The starting design was a 73-residue minibinder set against a bacterial DUF4160 domain-containing protein. Every structure and effect reported here came from computational prediction, not from measurement.

Target sequence: MKSLKHEEVDTQGGLFEMANLSPKRTGLPFVVWISPKAGARHDVRVKVSKSPKVHPSELIAIAIRPDVHEVGSNKMSAGDLAILKKWIAANYDVIVKYWDGEIECTEDAIAALKPID

Starting binder sequence: NEVREQIRILKELLKKETVTVEDLRRAARDKPRWVAVVERMFKAFVRNLGEPETDANFKLFLQIYVIFLKDQL

Predicted complex (target, then binder):
């Protein structure tokens, strides 16, 4: 009990990682970003950018449950959102496990993800 | 908290036109584990995108990373 509590504080207090997923890895026509929850006060999200060098203010936050939808003012085209929903459905368990900390290692999360077509 | 301090450091660095990895190391001298994580993520960022490790790409990466850190508040 105490050692687990100490480990959680230590992990939450210092070292936040995230991963970017290129179109080559996902089969999507845009970049996806995944992360753990860490200290976030909202439920699981991913972020999307149209290109790897897009201005940071153009990142699109996407909630994935109870349904997949944009959060905030930046929106995807209907076609891009539909393709993203397909990829999220195929990878739902991995995305949620990485967010929840069941998959702690970023490299393991990336390796478990499946591309679409 | 630690995330607020990380954001403070990065925002201060991002006021500069050019931001280098050495700038981060100097600004976060007391946080070597965090700096190592940031450097590792930057290398993965550019590798996954087929981009070179330039100061401009490092600044872009840090701007994106700040967005994710703000989600932790």

The binder met the target mainly through its third and fourth helices. Helix 3 followed the target from L15 to N20, with binder R40 forming a salt bridge to target E17. Helix 4 lay across the target's F16, M18, W33 and P56, and near its end binder D71 paired with target K47. Helix 1 touched the target's G13 and G14.

After mutation of A to G at position 44, in helix 3, the binder showed parity in predicted affinity with the starting design, which remained the current lead. Both residues only grazed target N20, so the methyl group apparently contributed little.

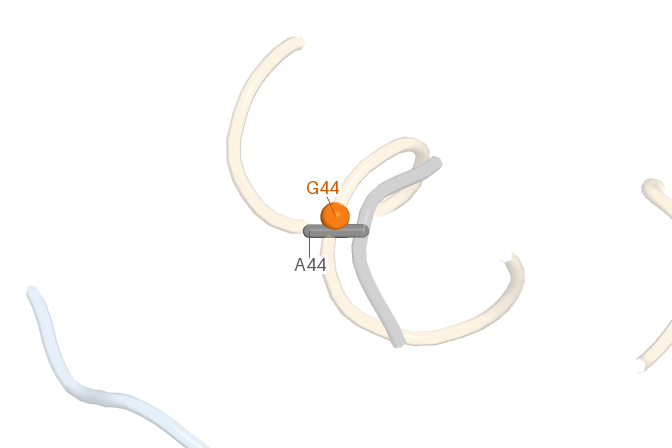
A to G at position 44, with no target residue near enough to draw; close-ups show old side chains in gray, new ones in orange and target residues in blue. Each close-up shows one of several predicted models, with close polar atoms joined by dashes; the text follows the consensus of the predictions, so the two can differ.

Grafting F to H at position 61, in helix 4, onto the current lead greatly improved its modelled grip, and this mutant became the lead. The phenylalanine had rested against target M18, whereas the histidine made no lasting contact. Binder I64 gained target V54 and binder Q72 gained target A38, although other contacts lapsed. A smaller, more polar ring may have let the helix settle better, but the contacts alone did not explain so large a gain.

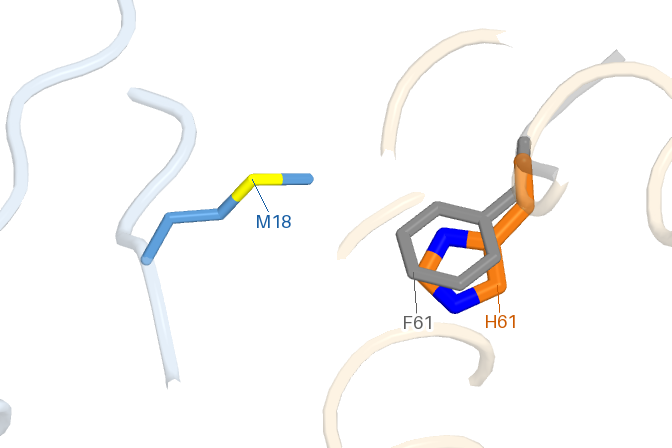
F to H at position 61, with target M18.

With Q to P at position 63 introduced, predicted affinity fell sharply. Both side chains lay against target P56, but binder Y65 lost its hydrogen bond to the backbone of target F16, and binder Q72 slipped off that residue. Proline lacks the amide hydrogen that a helix relies on, and it probably distorted helix 4.

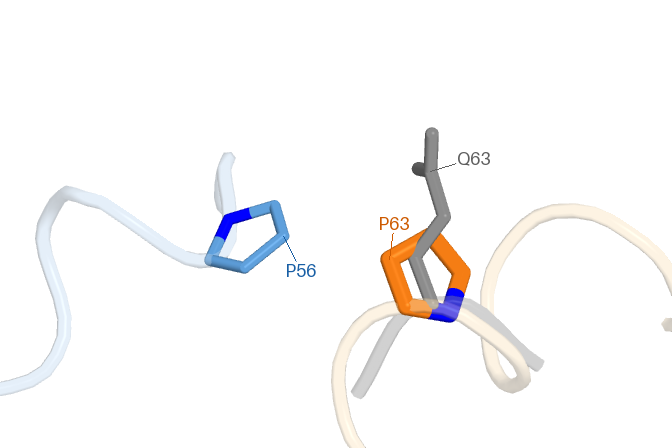
Q to P at position 63, with target P56.

The mutant with L to F at position 60, also in helix 4, was predicted to underperform the current lead by a wide margin. Phenylalanine touched target P56 just as leucine had, while binder I64 lost target V54. The ring may have been too bulky to sit here without displacing its neighbours.

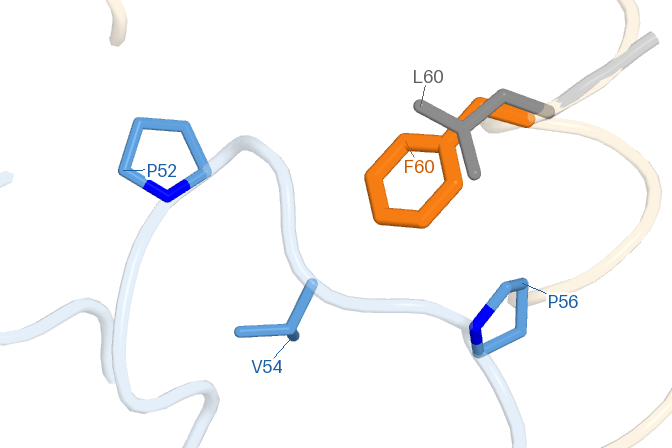
L to F at position 60, with target P52, V54 and P56.

When M to P at position 41 was applied, computed binding went down. The methionine had reached from helix 3 across target E17 and M18, and proline held neither. The likely cost was the loss of a flexible nonpolar contact, together with strain in the helix.

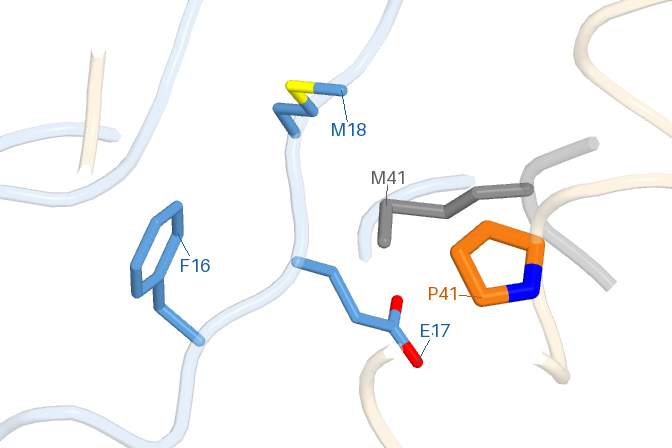
M to P at position 41, with target F16, E17 and M18.

Once F to Q at position 45 was introduced into helix 3, predicted binding improved, and the mutation was carried forward. The phenylalanine had only brushed target N20 and W33. Glutamine packed against both, hydrogen-bonded to the backbone of target M18, and bonded to N20 through its own backbone. This stretch of the target offered polar backbone groups, which an amide can satisfy and a phenyl ring cannot.

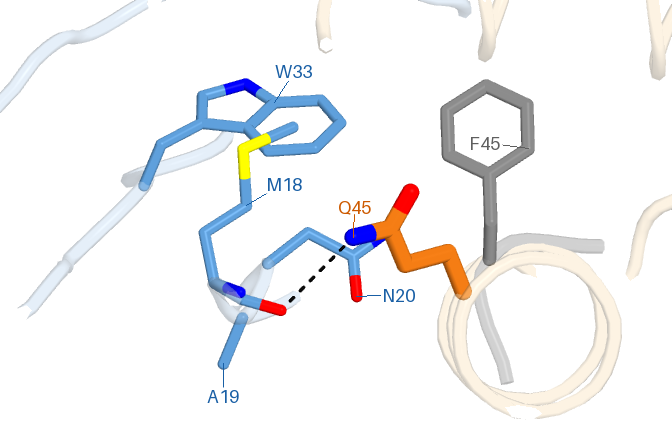
F to Q at position 45, with target M18, A19, N20 and W33.

After mutation of H to Y at position 61, the binder showed a large loss in predicted affinity relative to the current lead. The histidine had sat at the fringe of target N20 and W33. Tyrosine made contact with target V54, but binder Y65 lost its hydrogen bond to the backbone of target F16. Both phenylalanine and tyrosine had touched the target more than histidine and fared worse, suggesting that a small ring mattered more here than direct contact.

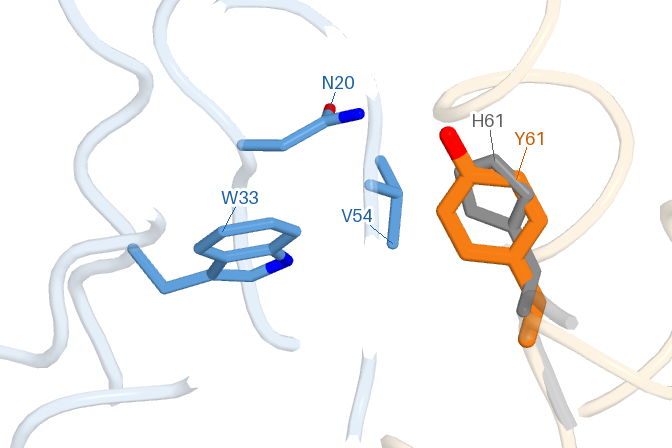
H to Y at position 61, with target N20, W33 and V54.

Grafting Q to R at position 72, at the end of helix 4, tightened the modelled grip, and this mutant took over as the current lead. Glutamine had lain against target F16, A38 and G39. Arginine kept F16 and G39, added A40, and hydrogen-bonded to target S35 and the backbone of P36 and K37. Binder D71 also gained a backbone hydrogen bond with target R41, though some bonds elsewhere lapsed. The long side chain and its branched, donor-rich tip seemed well matched to the oxygen atoms of this target loop.

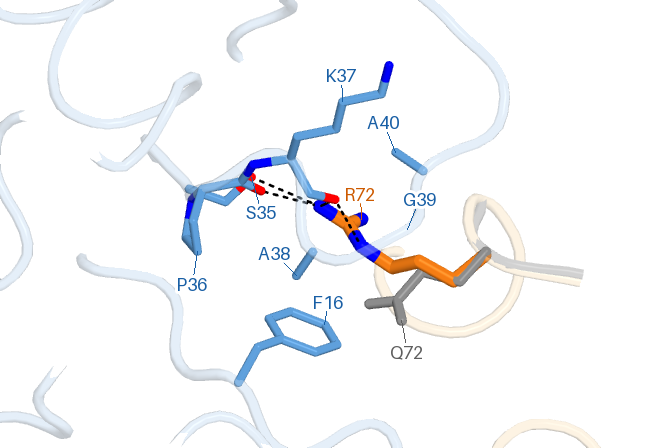
Q to R at position 72, with target F16 and S35 through A40.

With R to I at position 40 introduced, expected affinity dropped steeply. The arginine in helix 3 had lain against target M1 and formed the salt bridge with target E17. Isoleucine, short and uncharged, kept no stable contact, which plausibly accounted for the loss.

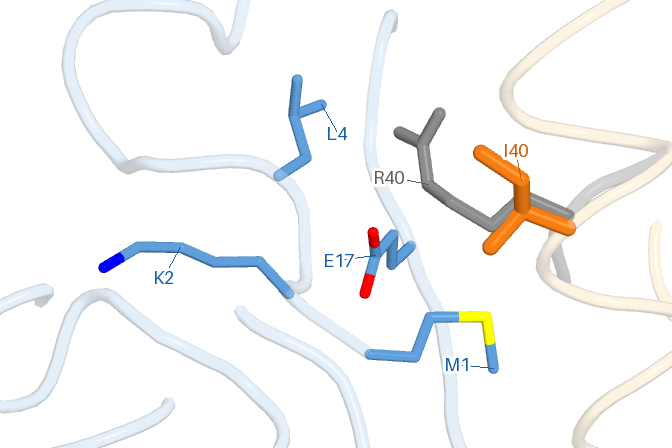
R to I at position 40, with target M1, K2, L4 and E17.

The mutant with R to W at position 40 was predicted to fall far short of the current lead. Tryptophan merely skimmed the target's N-terminal residues, E17 and E107, and the salt bridge was again absent. Since a large nonpolar side chain failed as a smaller one had, the position probably depended on positive charge within reach of target E17.

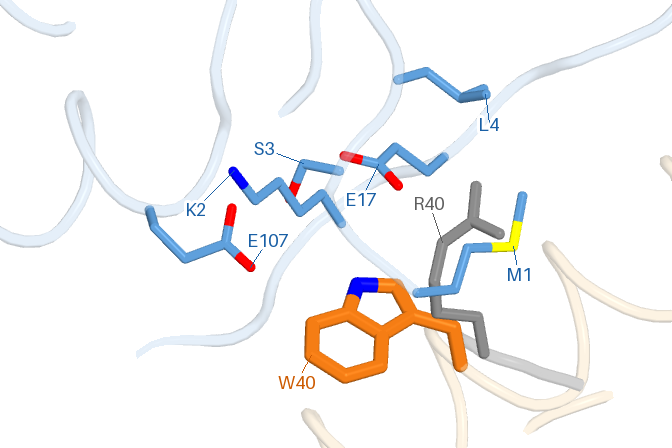
R to W at position 40, with target M1 through L4, E17 and E107.

When R to K at position 72 was applied, computed binding declined markedly. Lysine preserved the charge and the hydrogen bonds to the backbone of target P36 and K37. It did not bond to target S35, however, and binder D71 lost its backbone link to target R41. Charge alone appeared insufficient, perhaps because an ammonium tip cannot span the loop as a guanidinium group can.

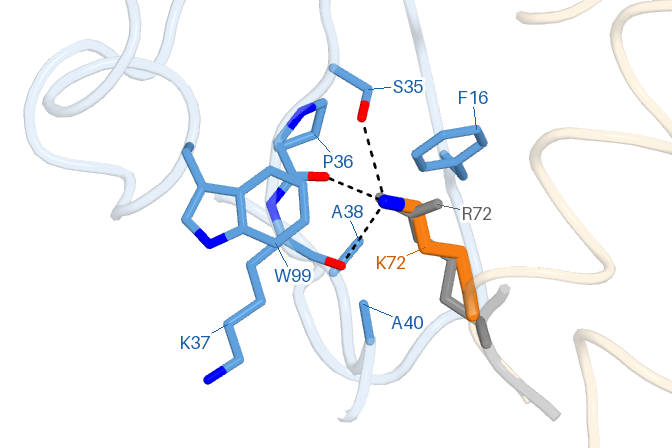
R to K at position 72, with target F16, S35 through A38, A40 and W99.

When L to F at position 60 was introduced again, now alongside Q45 and R72, predicted binding weakened greatly. The ring kept target P56 and added target K53, while binder V37 lost target L4. The extra contact brought no benefit, and a poor result in both backgrounds supported the idea that the ring fitted badly.

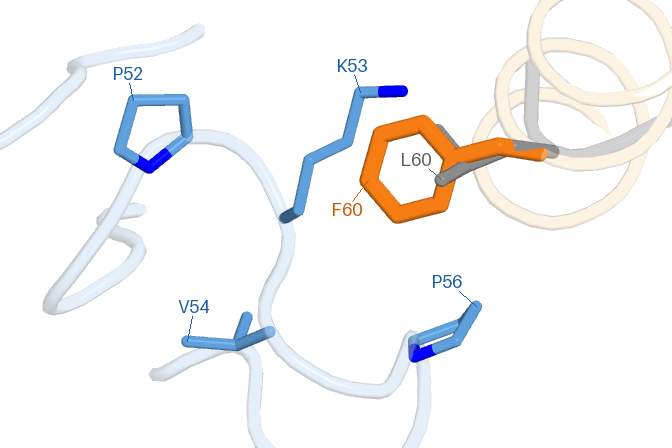
L to F at position 60, with target P52, K53, V54 and P56.

After mutation of R to E at position 72, the binder showed a severe loss in modelled affinity. Glutamate still touched target F16 and found hydrogen bonds to the backbone of target G39 and A40, but those to S35, P36 and K37 were gone. Binder D71 also lost its bonds to target R41 and H42. A carboxylate cannot donate to backbone carbonyls, so it presumably could not anchor the helix end as arginine had.

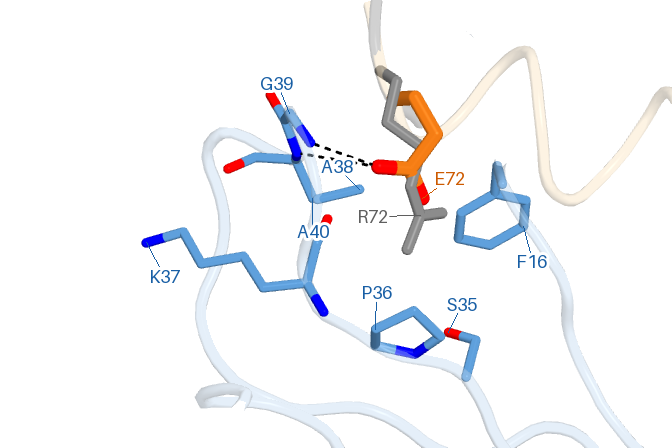
R to E at position 72, with target F16 and S35 through A40.

Grafting Q to F at position 45 onto the current lead, which restored the original residue, loosened its predicted grip considerably. The binder's backbone still bonded to target N20, but the packing there and the hydrogen bond to the backbone of target M18 disappeared. Binder L49 also lost target N20 and S22. The reversal reinforced the case for a polar side chain at this position.

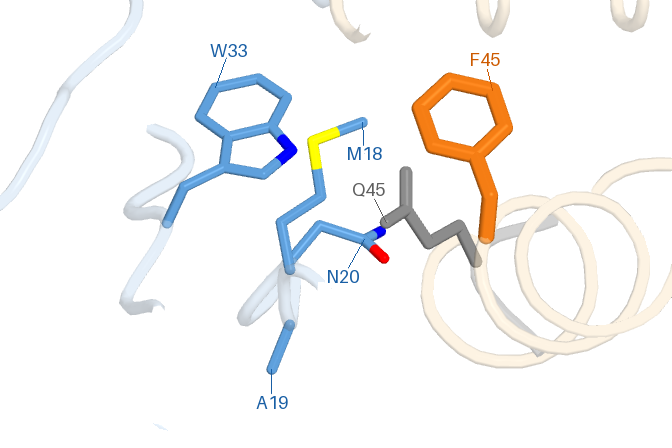
Q to F at position 45, with target M18, A19, N20 and W33.

With L to I at position 60 introduced, predicted affinity held steady, and the current lead kept its leucine. Isoleucine met target P56 as leucine had. Set beside the phenylalanine mutants, this suggested that the site accepted a medium-sized aliphatic side chain with either branching pattern.

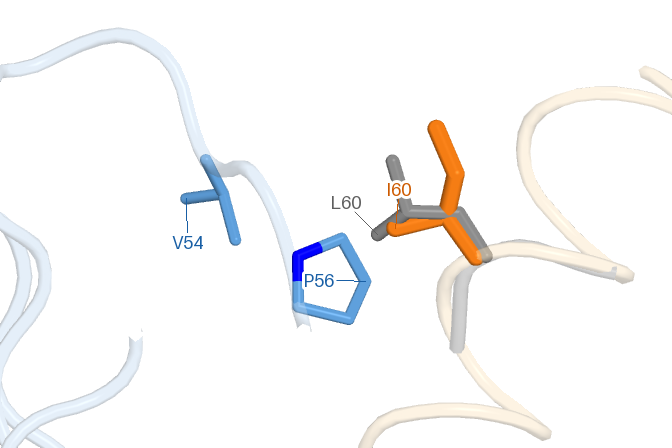
L to I at position 60, with target V54 and P56.

The mutant with A to H at position 44 was expected to bind less well than the current lead. Like alanine, histidine barely reached target N20, and it only glanced against target E107. The contacts offered no clear cause, although the earlier tolerance of glycine was consistent with a preference for small residues.

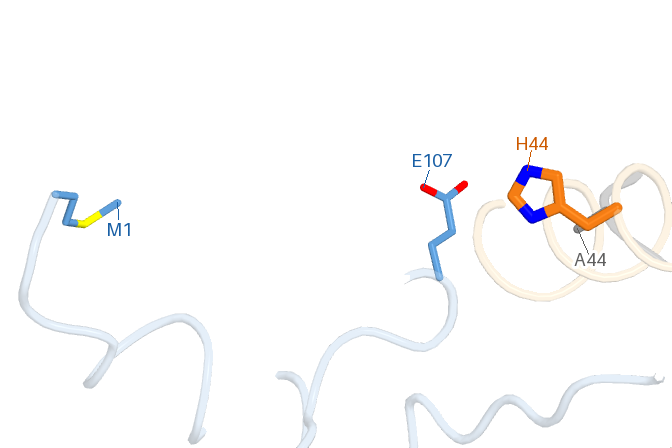
A to H at position 44, with target M1 and E107.

When R to F at position 33, in helix 3, was applied, computed binding went down substantially. The arginine had hovered near target E8 and L15. Phenylalanine settled against L15, while binder V37 lost target L4. The new contact did not explain the decline, which may have reflected the removal of a positive charge near the acidic E8.

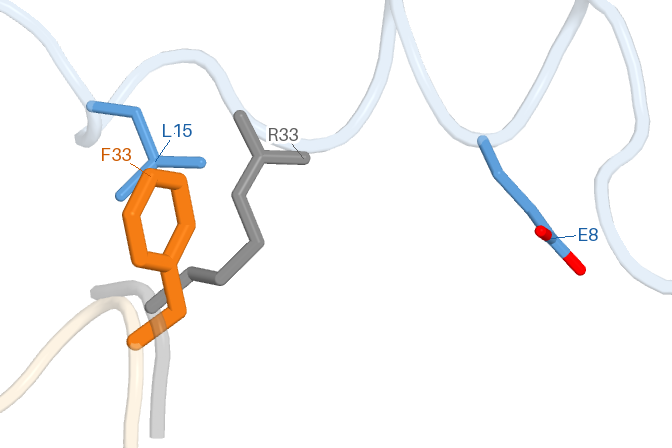
R to F at position 33, with target E8 and L15.

The best design overall therefore carried F to H at position 61, F to Q at position 45 and Q to R at position 72. It was predicted to bind far better than the starting design, and its interface was modelled with confidence.

Final binder sequence: NEVREQIRILKELLKKETVTVEDLRRAARDKPRWVAVVERMFKAQVRNLGEPETDANFKLHLQIYVIFLKDRL

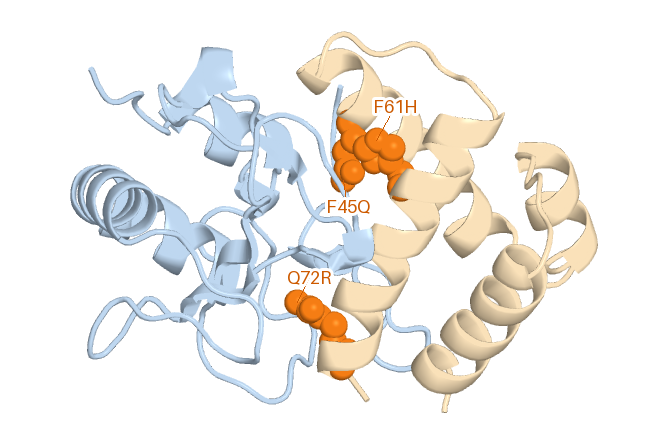
The final complex, with the target in pale blue, the binder in pale orange and the side chains that differ from the start as orange spheres.

Taken together, the predictions favored a nonpolar core held in place by specific polar contacts. Binder I64, Y65, I67, F68 and L69 covered the target surface around F16, M18, W33 and P56, and binder D71 paired with target K47, though none of these binder positions was varied. Around that core, the models preferred arginine at position 40 for target E17, methionine at 41 across target E17 and M18, glutamine at 45 for the backbone of target M18, and arginine at 72 for the target loop from S35 to A40. They also favored histidine at 61, leucine or isoleucine at 60, a small residue at 44 and arginine at 33.

The predictions argued against proline within the binding helices, nonpolar replacements for the arginines at 33 and 40, lysine or glutamate at 72, and six-membered aromatic rings at 45, 60 and 61. Added contact was a poor guide to predicted affinity, which seemed to depend more on matching side-chain size, charge and hydrogen bonding to each part of the target.